Student: What is the target, and where does the binder sit on it?

Tutor: It is a ketosteroid isomerase from Anaerolineales. The site spans a strand running roughly from Q63 to N74 and a neighboring helix bearing E7, D12 and R18. Every structure and binding effect we discuss is a computer prediction, with nothing measured.

Student: Here is the target sequence: MSREQIEQTVSDYFAAIRSMDGQAFVAVFAADAVSHDPVGAPPVSGYDDLRKFFKGMESTFSQLIMTETAVYINKNEAAVHWQAEGTGQNGKTTVFSGINLFTCNDEGKISSLRAYWDPRAMLAQLKG

And here is the starting nanobody, numbered sequentially along its chain: QVQLQESGGGLVQAGGSLRLSCAASGTIDNIRFSGWYRQAPGKERELVAGITSRGDTSYADSVKGRFTISRDNAKNTVYLQMNSLKPEDTAVYYCAVLLRVDDEYVTAYLYWGQGTQVTVSS

Here is the predicted structure of the unmutated complex.
Amino acid sequence: MSREQIEQTVSDYFAAIRSMDGQAFVAVFAADAVSHDPVGAPPVSGYDDLRKFFKGMESTFSQLIMTETAVYINKNEAAVHWQAEGTGQNGKTTVFSGINLFTCNDEGKISSLRAYWDPRAMLAQLKG
Amino acid sequence: QVQLQESGGGLVQAGGSLRLSCAASGTIDNIRFSGWYRQAPGKERELVAGITSRGDTSYADSVKGRFTISRDNAKNTVYLQMNSLKPEDTAVYYCAVLLRVDDEYVTAYLYWGQGTQVTVSS
């Protein structure tokens, strides 16, 4: 597995969210993946629970533009700083940022995701 | 290392069109994402449109259907076609690129242009 493959998997993860494409989102994960998003929330495991997680994003945001601002890849792991601009279903906007740690398996799929960001700060902006 | 030159900004009447260009020069062979951002006075900088190295595009809801991002890889230039402009589109527009700078360890950073003013009069 090449670093270029992991770089593409990371890019596909963010692109899927920007396009609000739930099928593309789930497709970047391994079947046995565990996602901590954010770390401290109940982890999400398995494709059905990943689909439910994505539905939660769709119910919160009419649009969520997440963009990598720095990417670091060593071996099968990526550390990524990102910035997000979200539009809530009420039309209010929120800007927030965080760090994701991705671990990829031998097929280039995400097997572990740990996201570091503050959902309370995000929700405060959406309520206004 | 990389230099981004925006052009195409200016003053335009509401309903008009502008095309912004961002020419990238220097060590540019590993651009992974290109985007146009804007910042109006008193507001946060926001992504308006982005395009990945694979050609996947994304747009802010406020510009969807009016703005089109495109890329000419031979010229290392990213364009933003802005149609049906509104006074609310008035802002400084910045080009940004996510550029891989180290092949041994894949490391990429978002680099910014100087910005170009777009002013839409009513």

The first trial is Y59W/L98P. In the binder, Y59 of CDR2 makes a backbone hydrogen bond to target Q63, and L98 of CDR3 rests against E68 and V71. Good idea or bad idea for binding?

Tutor: Bad idea; predicted binding drops sharply, and no reliable pose emerges. Proline may distort the base of CDR3, but either substitution could be responsible.

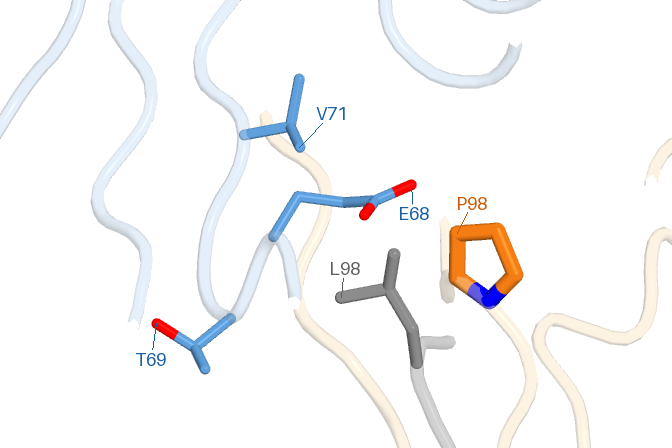
L98P near target E68, T69 and V71, with the old side chain gray, the new one orange and target residues blue. The close-ups each come from a single predicted structure, whose polar contacts are dashed; the text goes by what most predictions agree on, which may be fewer bonds.

Student: Binder T52, in CDR2, only grazes target S11, A15 and R18, while L99 in CDR3 has no lasting contact. Sort T52Y/L99V into a bin: stronger, weaker or no change.

Tutor: Stronger by a wide margin in the prediction, so this becomes the working design. Y52 lies against target R18 and T67 and hydrogen-bonds to T67, while V99 makes no lasting contact. The binder's framework also picks up Q83 and E85. Tyrosine plausibly spans a gap that threonine cannot, though the two substitutions are not separated.

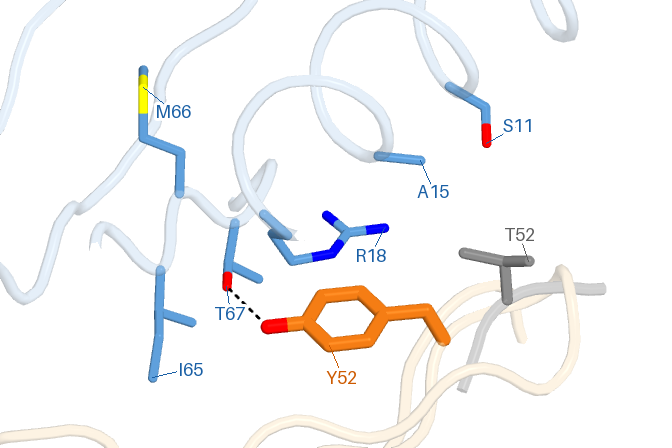
T52Y among target A15, R18 and T67.

Student: Binder L110, in CDR3, leans on target T69 and pairs with its backbone. If the working design acquires L110M, which way does binding move?

Tutor: Upward, the prediction says, and M110 is carried forward. It keeps both contacts, and binder A108 now nestles against V71. Flexible methionine may let the strands settle together better, though the contacts say little about why.

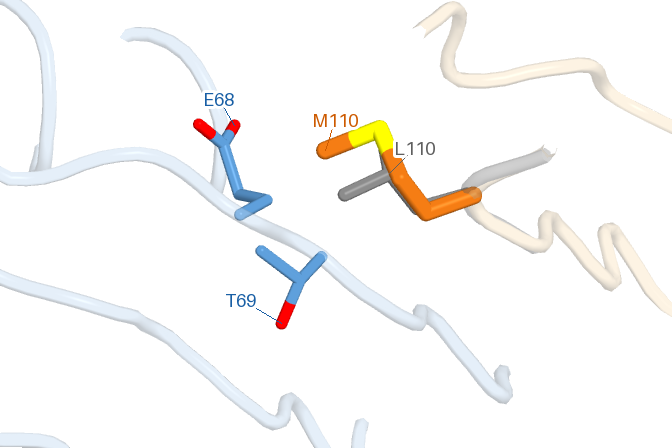
L110M beside target E68 and T69.

Student: Is Y52T/D56S better, worse or the same? Binder Y52 holds target R18 and T67, and D56, also in CDR2, forms a salt bridge with R18.

Tutor: Much worse, as modelled. T52 only brushes the helix, S56 scarcely reaches A15, and the framework loses contacts with Q83 and E85. Removing two partners of R18 at once probably loosens CDR2.

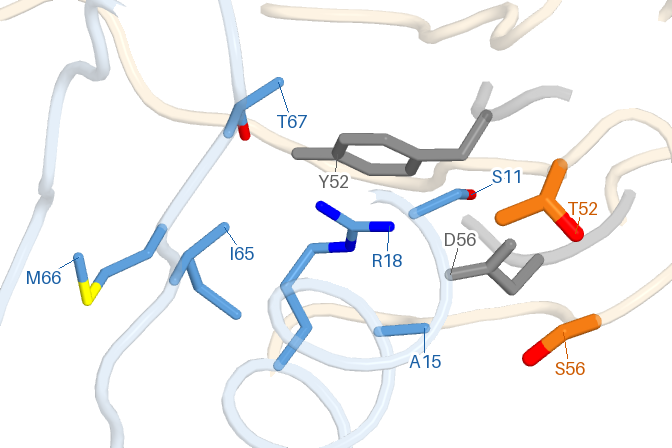
Y52T/D56S near target A15, R18 and T67.

Student: Would Y52T/L98R count as affinity maturation? Binder Y52 contacts target R18 and T67, and L98 now sits against E68 and T69.

Tutor: No, predicted affinity erodes badly, with no dependable pose. Arginine might seem a match for E68, but it could be too long here. With the tyrosine also gone, the blame cannot be assigned.

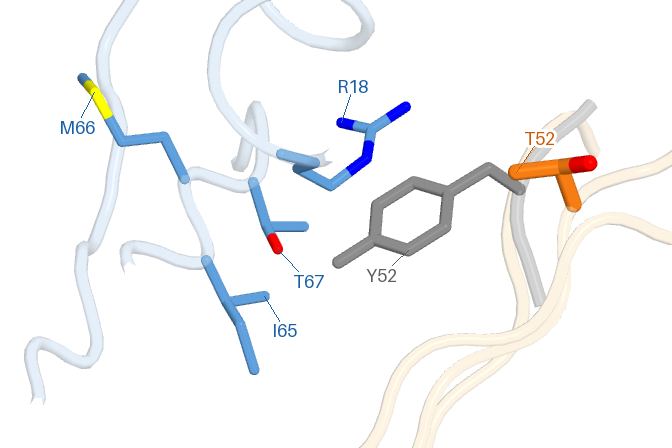
Y52T overlaid on the working design's pose, near target R18 and T67.

Student: Binder D56 pairs with target R18, and its CDR2 neighbor S58 touches I65. Is D56S/S58Y a good idea?

Tutor: A bad one; computed binding falls steeply. Y58 lies against R18, but S56 has no steady partner and binder L98 loses E68. A ring beside the arginine apparently does not replace the salt bridge, or brings problems of its own.

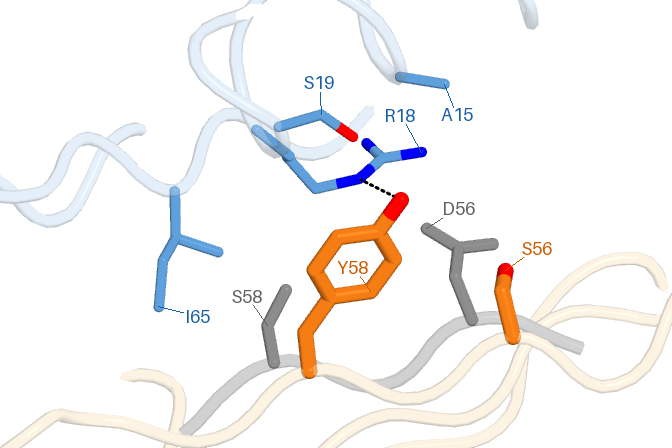
D56S/S58Y near target A15, R18 and I65.

Student: Which bin for F33W/Y105S? Binder F33, in CDR1, rests on target T67, and Y105, in CDR3, on N74.

Tutor: Far weaker in the prediction, without a trustworthy pose. Tryptophan could crowd T67, serine could leave N74 uncovered, or both.

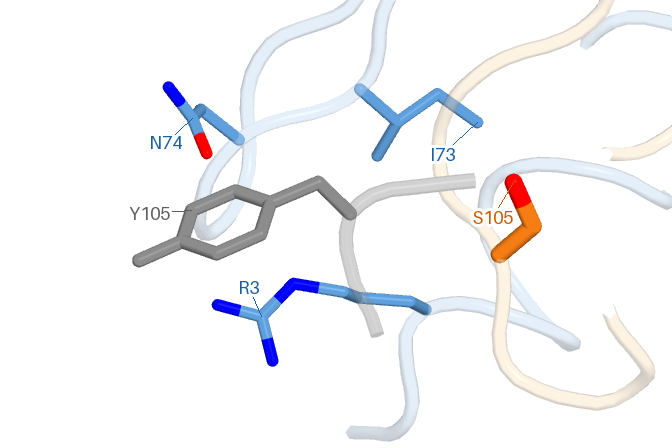
Y105S overlaid on the working design's pose, near target R3, I73 and N74.

Student: Binder R54, in CDR2, forms a salt bridge with target D12. V106, in CDR3, fits against R3, E7 and I73 and pairs with the I73 backbone. Where would R54N/V106Q send binding?

Tutor: A long way down, most likely, and the model finds no convincing pose. Asparagine gives up the charge pairing, while glutamine puts a polar group where valine meets I73. Either might be costly.

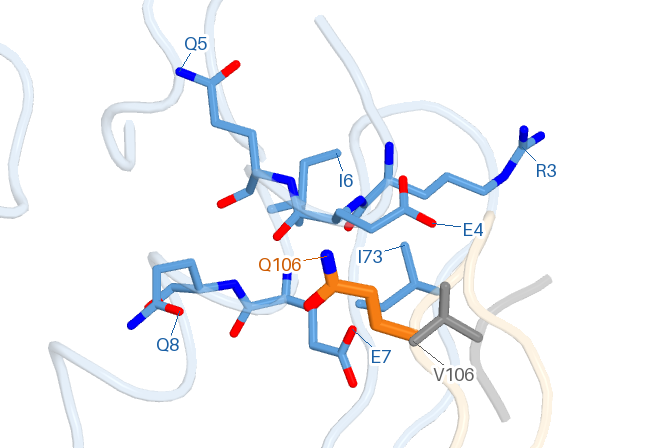
V106Q overlaid on the working design's pose, near target R3, E7 and I73.

Student: How does Y52D/V106I compare with the working design? Binder Y52 touches target R18 and T67, and V106 touches R3, E7 and I73.

Tutor: It is predicted to be much worse. I106 keeps valine's contacts. D52 forms a salt bridge with R18, but binder D56 loses its own, and position 52 no longer reaches T67. I suspect the aspartate, which merely takes over its neighbor's job, although isoleucine is not cleared.

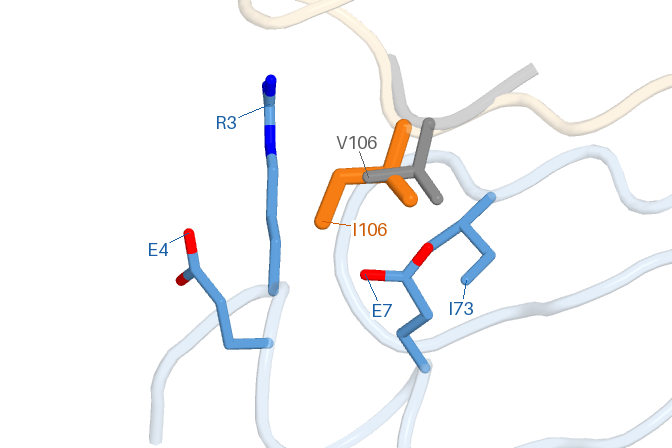
V106I among target R3, E7 and I73.

Student: Does D56S/Y105G mature affinity? The old binder residues contact target R18 and N74, respectively.

Tutor: No, computed affinity drops heavily and the pose is uncertain. Glycine removes the ring and may make CDR3 floppier, while serine drops the charge facing R18. Their shares are unknown.

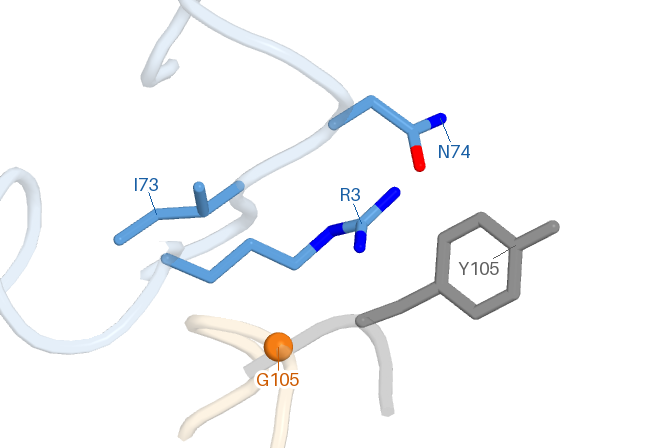
Y105G overlaid on the working design's pose, near target R3, I73 and N74.

Student: Binder L98 lies on target E68 and T69, and A108, in CDR3, touches V71 and pairs with its backbone. L98Y/A108L: good idea or bad?

Tutor: Bad, with a large predicted loss and no credible pose. Both side chains grow, so crowding is possible, but this pair cannot tell us where.

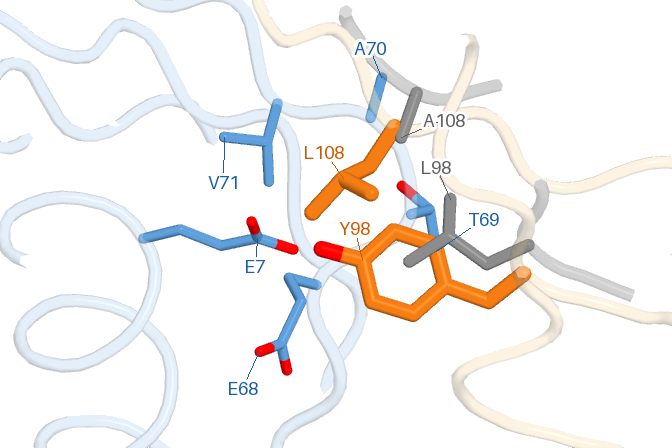
L98Y/A108L near target E7, E68, T69 and V71.

Student: Then sort L98F alone, replacing that binder leucine against target E68 and T69.

Tutor: Much weaker, as computed, and again no pose can be trusted. This time the position is isolated. Phenylalanine is still hydrophobic, so leucine's size and shape probably matter. That fits the proline, arginine and tyrosine variants too, and means their partner substitutions need not have been harmful.

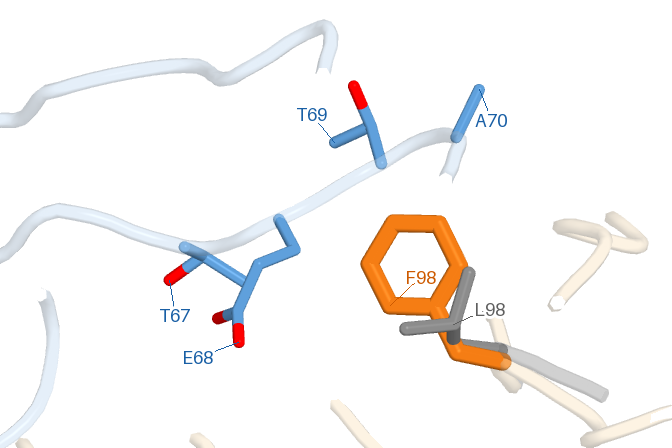
L98F overlaid on the working design's pose, near target T67, E68 and T69.

Student: Binder S58 touches target I65. Suppose it becomes lysine, S58K. Which direction?

Tutor: Probably nowhere; predicted binding stays about flat, and we keep serine. K58 lies along I65 and R18 and hydrogen-bonds to the R18 backbone. Those additions may be offset by placing a positive charge beside arginine, or by tying down a flexible side chain.

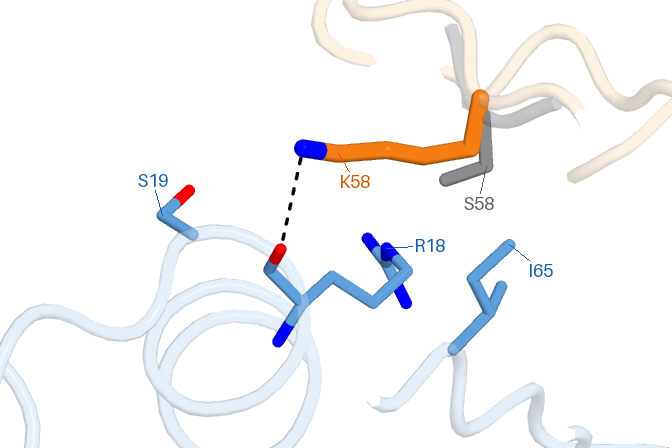
S58K near target R18, S19 and I65.

Student: Is Y59W/R100L better, worse or the same? Binder Y59 bonds to target Q63 through its backbone, and R100, in CDR3, forms salt bridges with E4 and E7.

Tutor: Far worse in the model, which gives no reliable pose. Leucine cannot pair with those glutamates, a plausible cost. Tryptophan at 59 has never appeared alone, so it remains a suspect too.

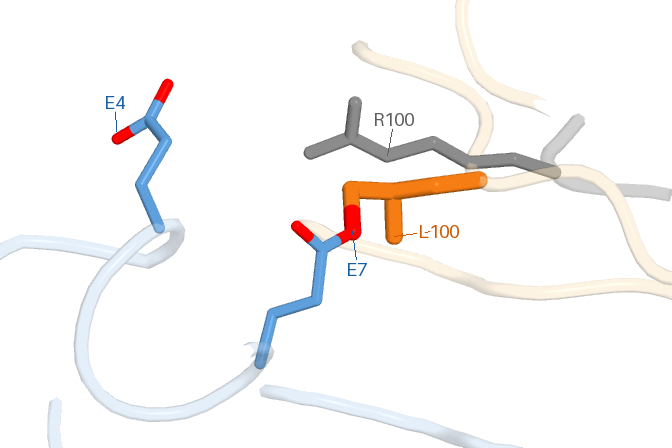
R100L beside target E4 and E7.

Student: Binder F33 rests on target T67. Would F33Y be an affinity-maturing change?

Tutor: No, it erodes predicted affinity. Y33 still meets T67, and binder L47 gains I65, but M110 loses its backbone pairing with T69 and the framework loses contacts with Q83 and T87. The added hydroxyl may nudge the binder out of position. The tryptophan variant also fits the idea that room is limited here.

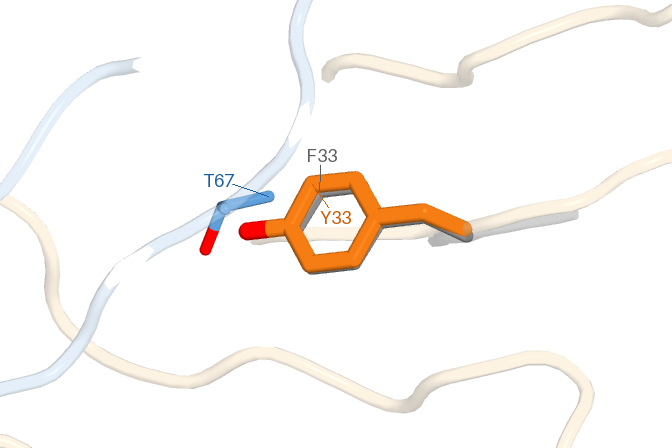
F33Y beside target T67.

Student: Is R54D/E104D a good idea? Binder R54 pairs with target D12, and E104, in CDR3, makes a backbone hydrogen bond to R3.

Tutor: No, modelled binding drops. D104 keeps the backbone bond, but D54 finds no stable partner, and binder D56 loses its salt bridge with R18. An acid facing D12 is the likelier cause, though it is not tested alone.

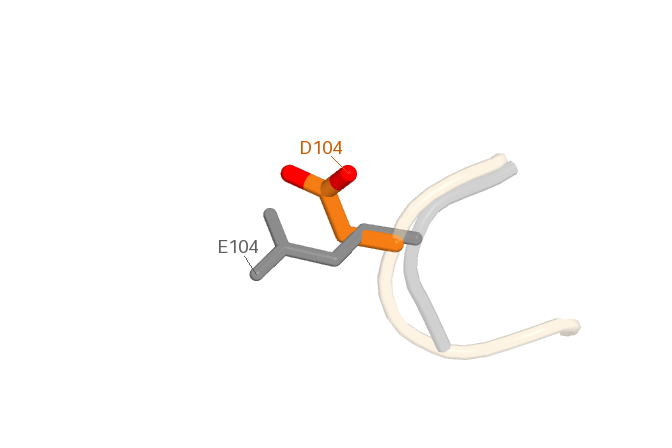
E104D, with no target residue close enough to draw.

Student: Binder Y52 contacts target R18 and T67, and Y109, in CDR3, lies against Y72. Which bin takes Y52T/Y109M?

Tutor: Weaker, by a large predicted margin. T52 has no lasting contact, M109 meets A70 instead of Y72, and the D56 salt bridge to R18 disappears. Losing either ring could hurt. That bridge also vanishes with Y52D, so the tyrosine may help hold R18 in place.

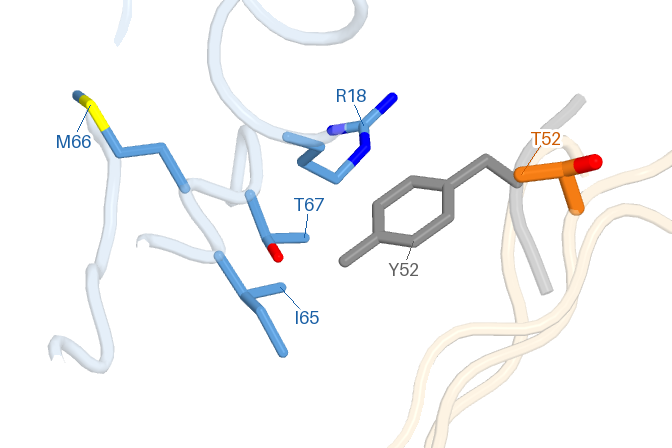
Y52T near target R18, I65 and T67.

Student: Binder V99 has no steady contact, while A108 touches target V71 and pairs with its backbone. With V99L/A108W, where does binding go?

Tutor: Upward, according to the prediction, and both substitutions are kept. W108 retains the V71 contacts and reaches E7, while L99 still has no steady partner. Binder R32 gains a bond to the E7 backbone and a salt bridge with E68. The broad ring probably fills space between strand and helix, though the restored leucine could contribute indirectly.

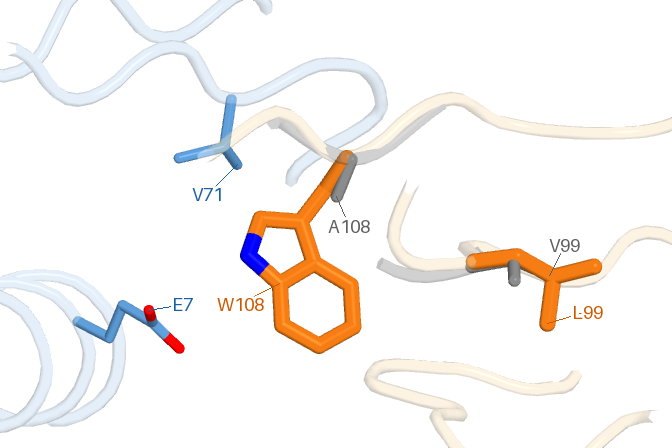
V99L/A108W with target E7 and V71.

Student: Which design comes out best overall?

Tutor: That one, carrying T52Y, A108W and L110M relative to the start. It is predicted to bind far better than the starting nanobody, and its modelled interface is confident.

Its sequence is: QVQLQESGGGLVQAGGSLRLSCAASGTIDNIRFSGWYRQAPGKERELVAGIYSRGDTSYADSVKGRFTISRDNAKNTVYLQMNSLKPEDTAVYYCAVLLRVDDEYVTWYMYWGQGTQVTVSS

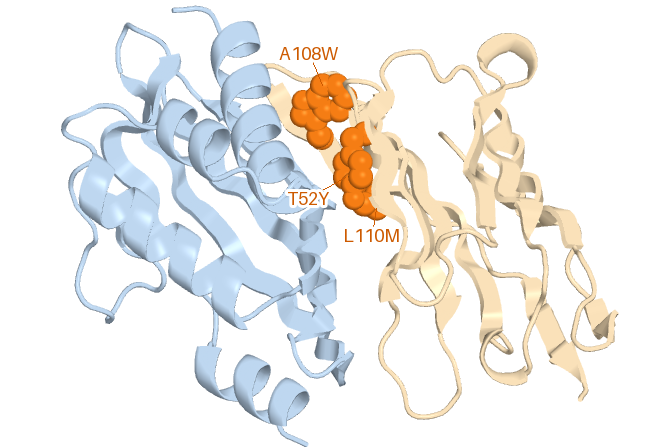
The final complex, with the target pale blue, the binder pale orange and side chains that differ from the start as orange spheres.

Student: So what does this target want from a binder?

Tutor: The predictions favor a CDR3 that runs along the target's strand, with binder positions 106, 108 and 110 pairing with the backbones of I73, V71 and T69. The preferred side chains there are valine, tryptophan and methionine, with tyrosines at 105 and 109 covering target N74 and Y72. Binder 98 favors leucine and 33 favors phenylalanine. In CDR2, the predictions favor tyrosine at 52 to span target R18 and T67, aspartate at 56 for R18, and arginine at 54 for D12.

They argue against reshaping binder 98, enlarging 33, shrinking 52 or giving up those charge pairs, and lysine at 58 brings no predicted gain despite its added contacts. The preferences at 33, 98 and 110 are the firmest because single substitutions support them; the others rest on paired changes.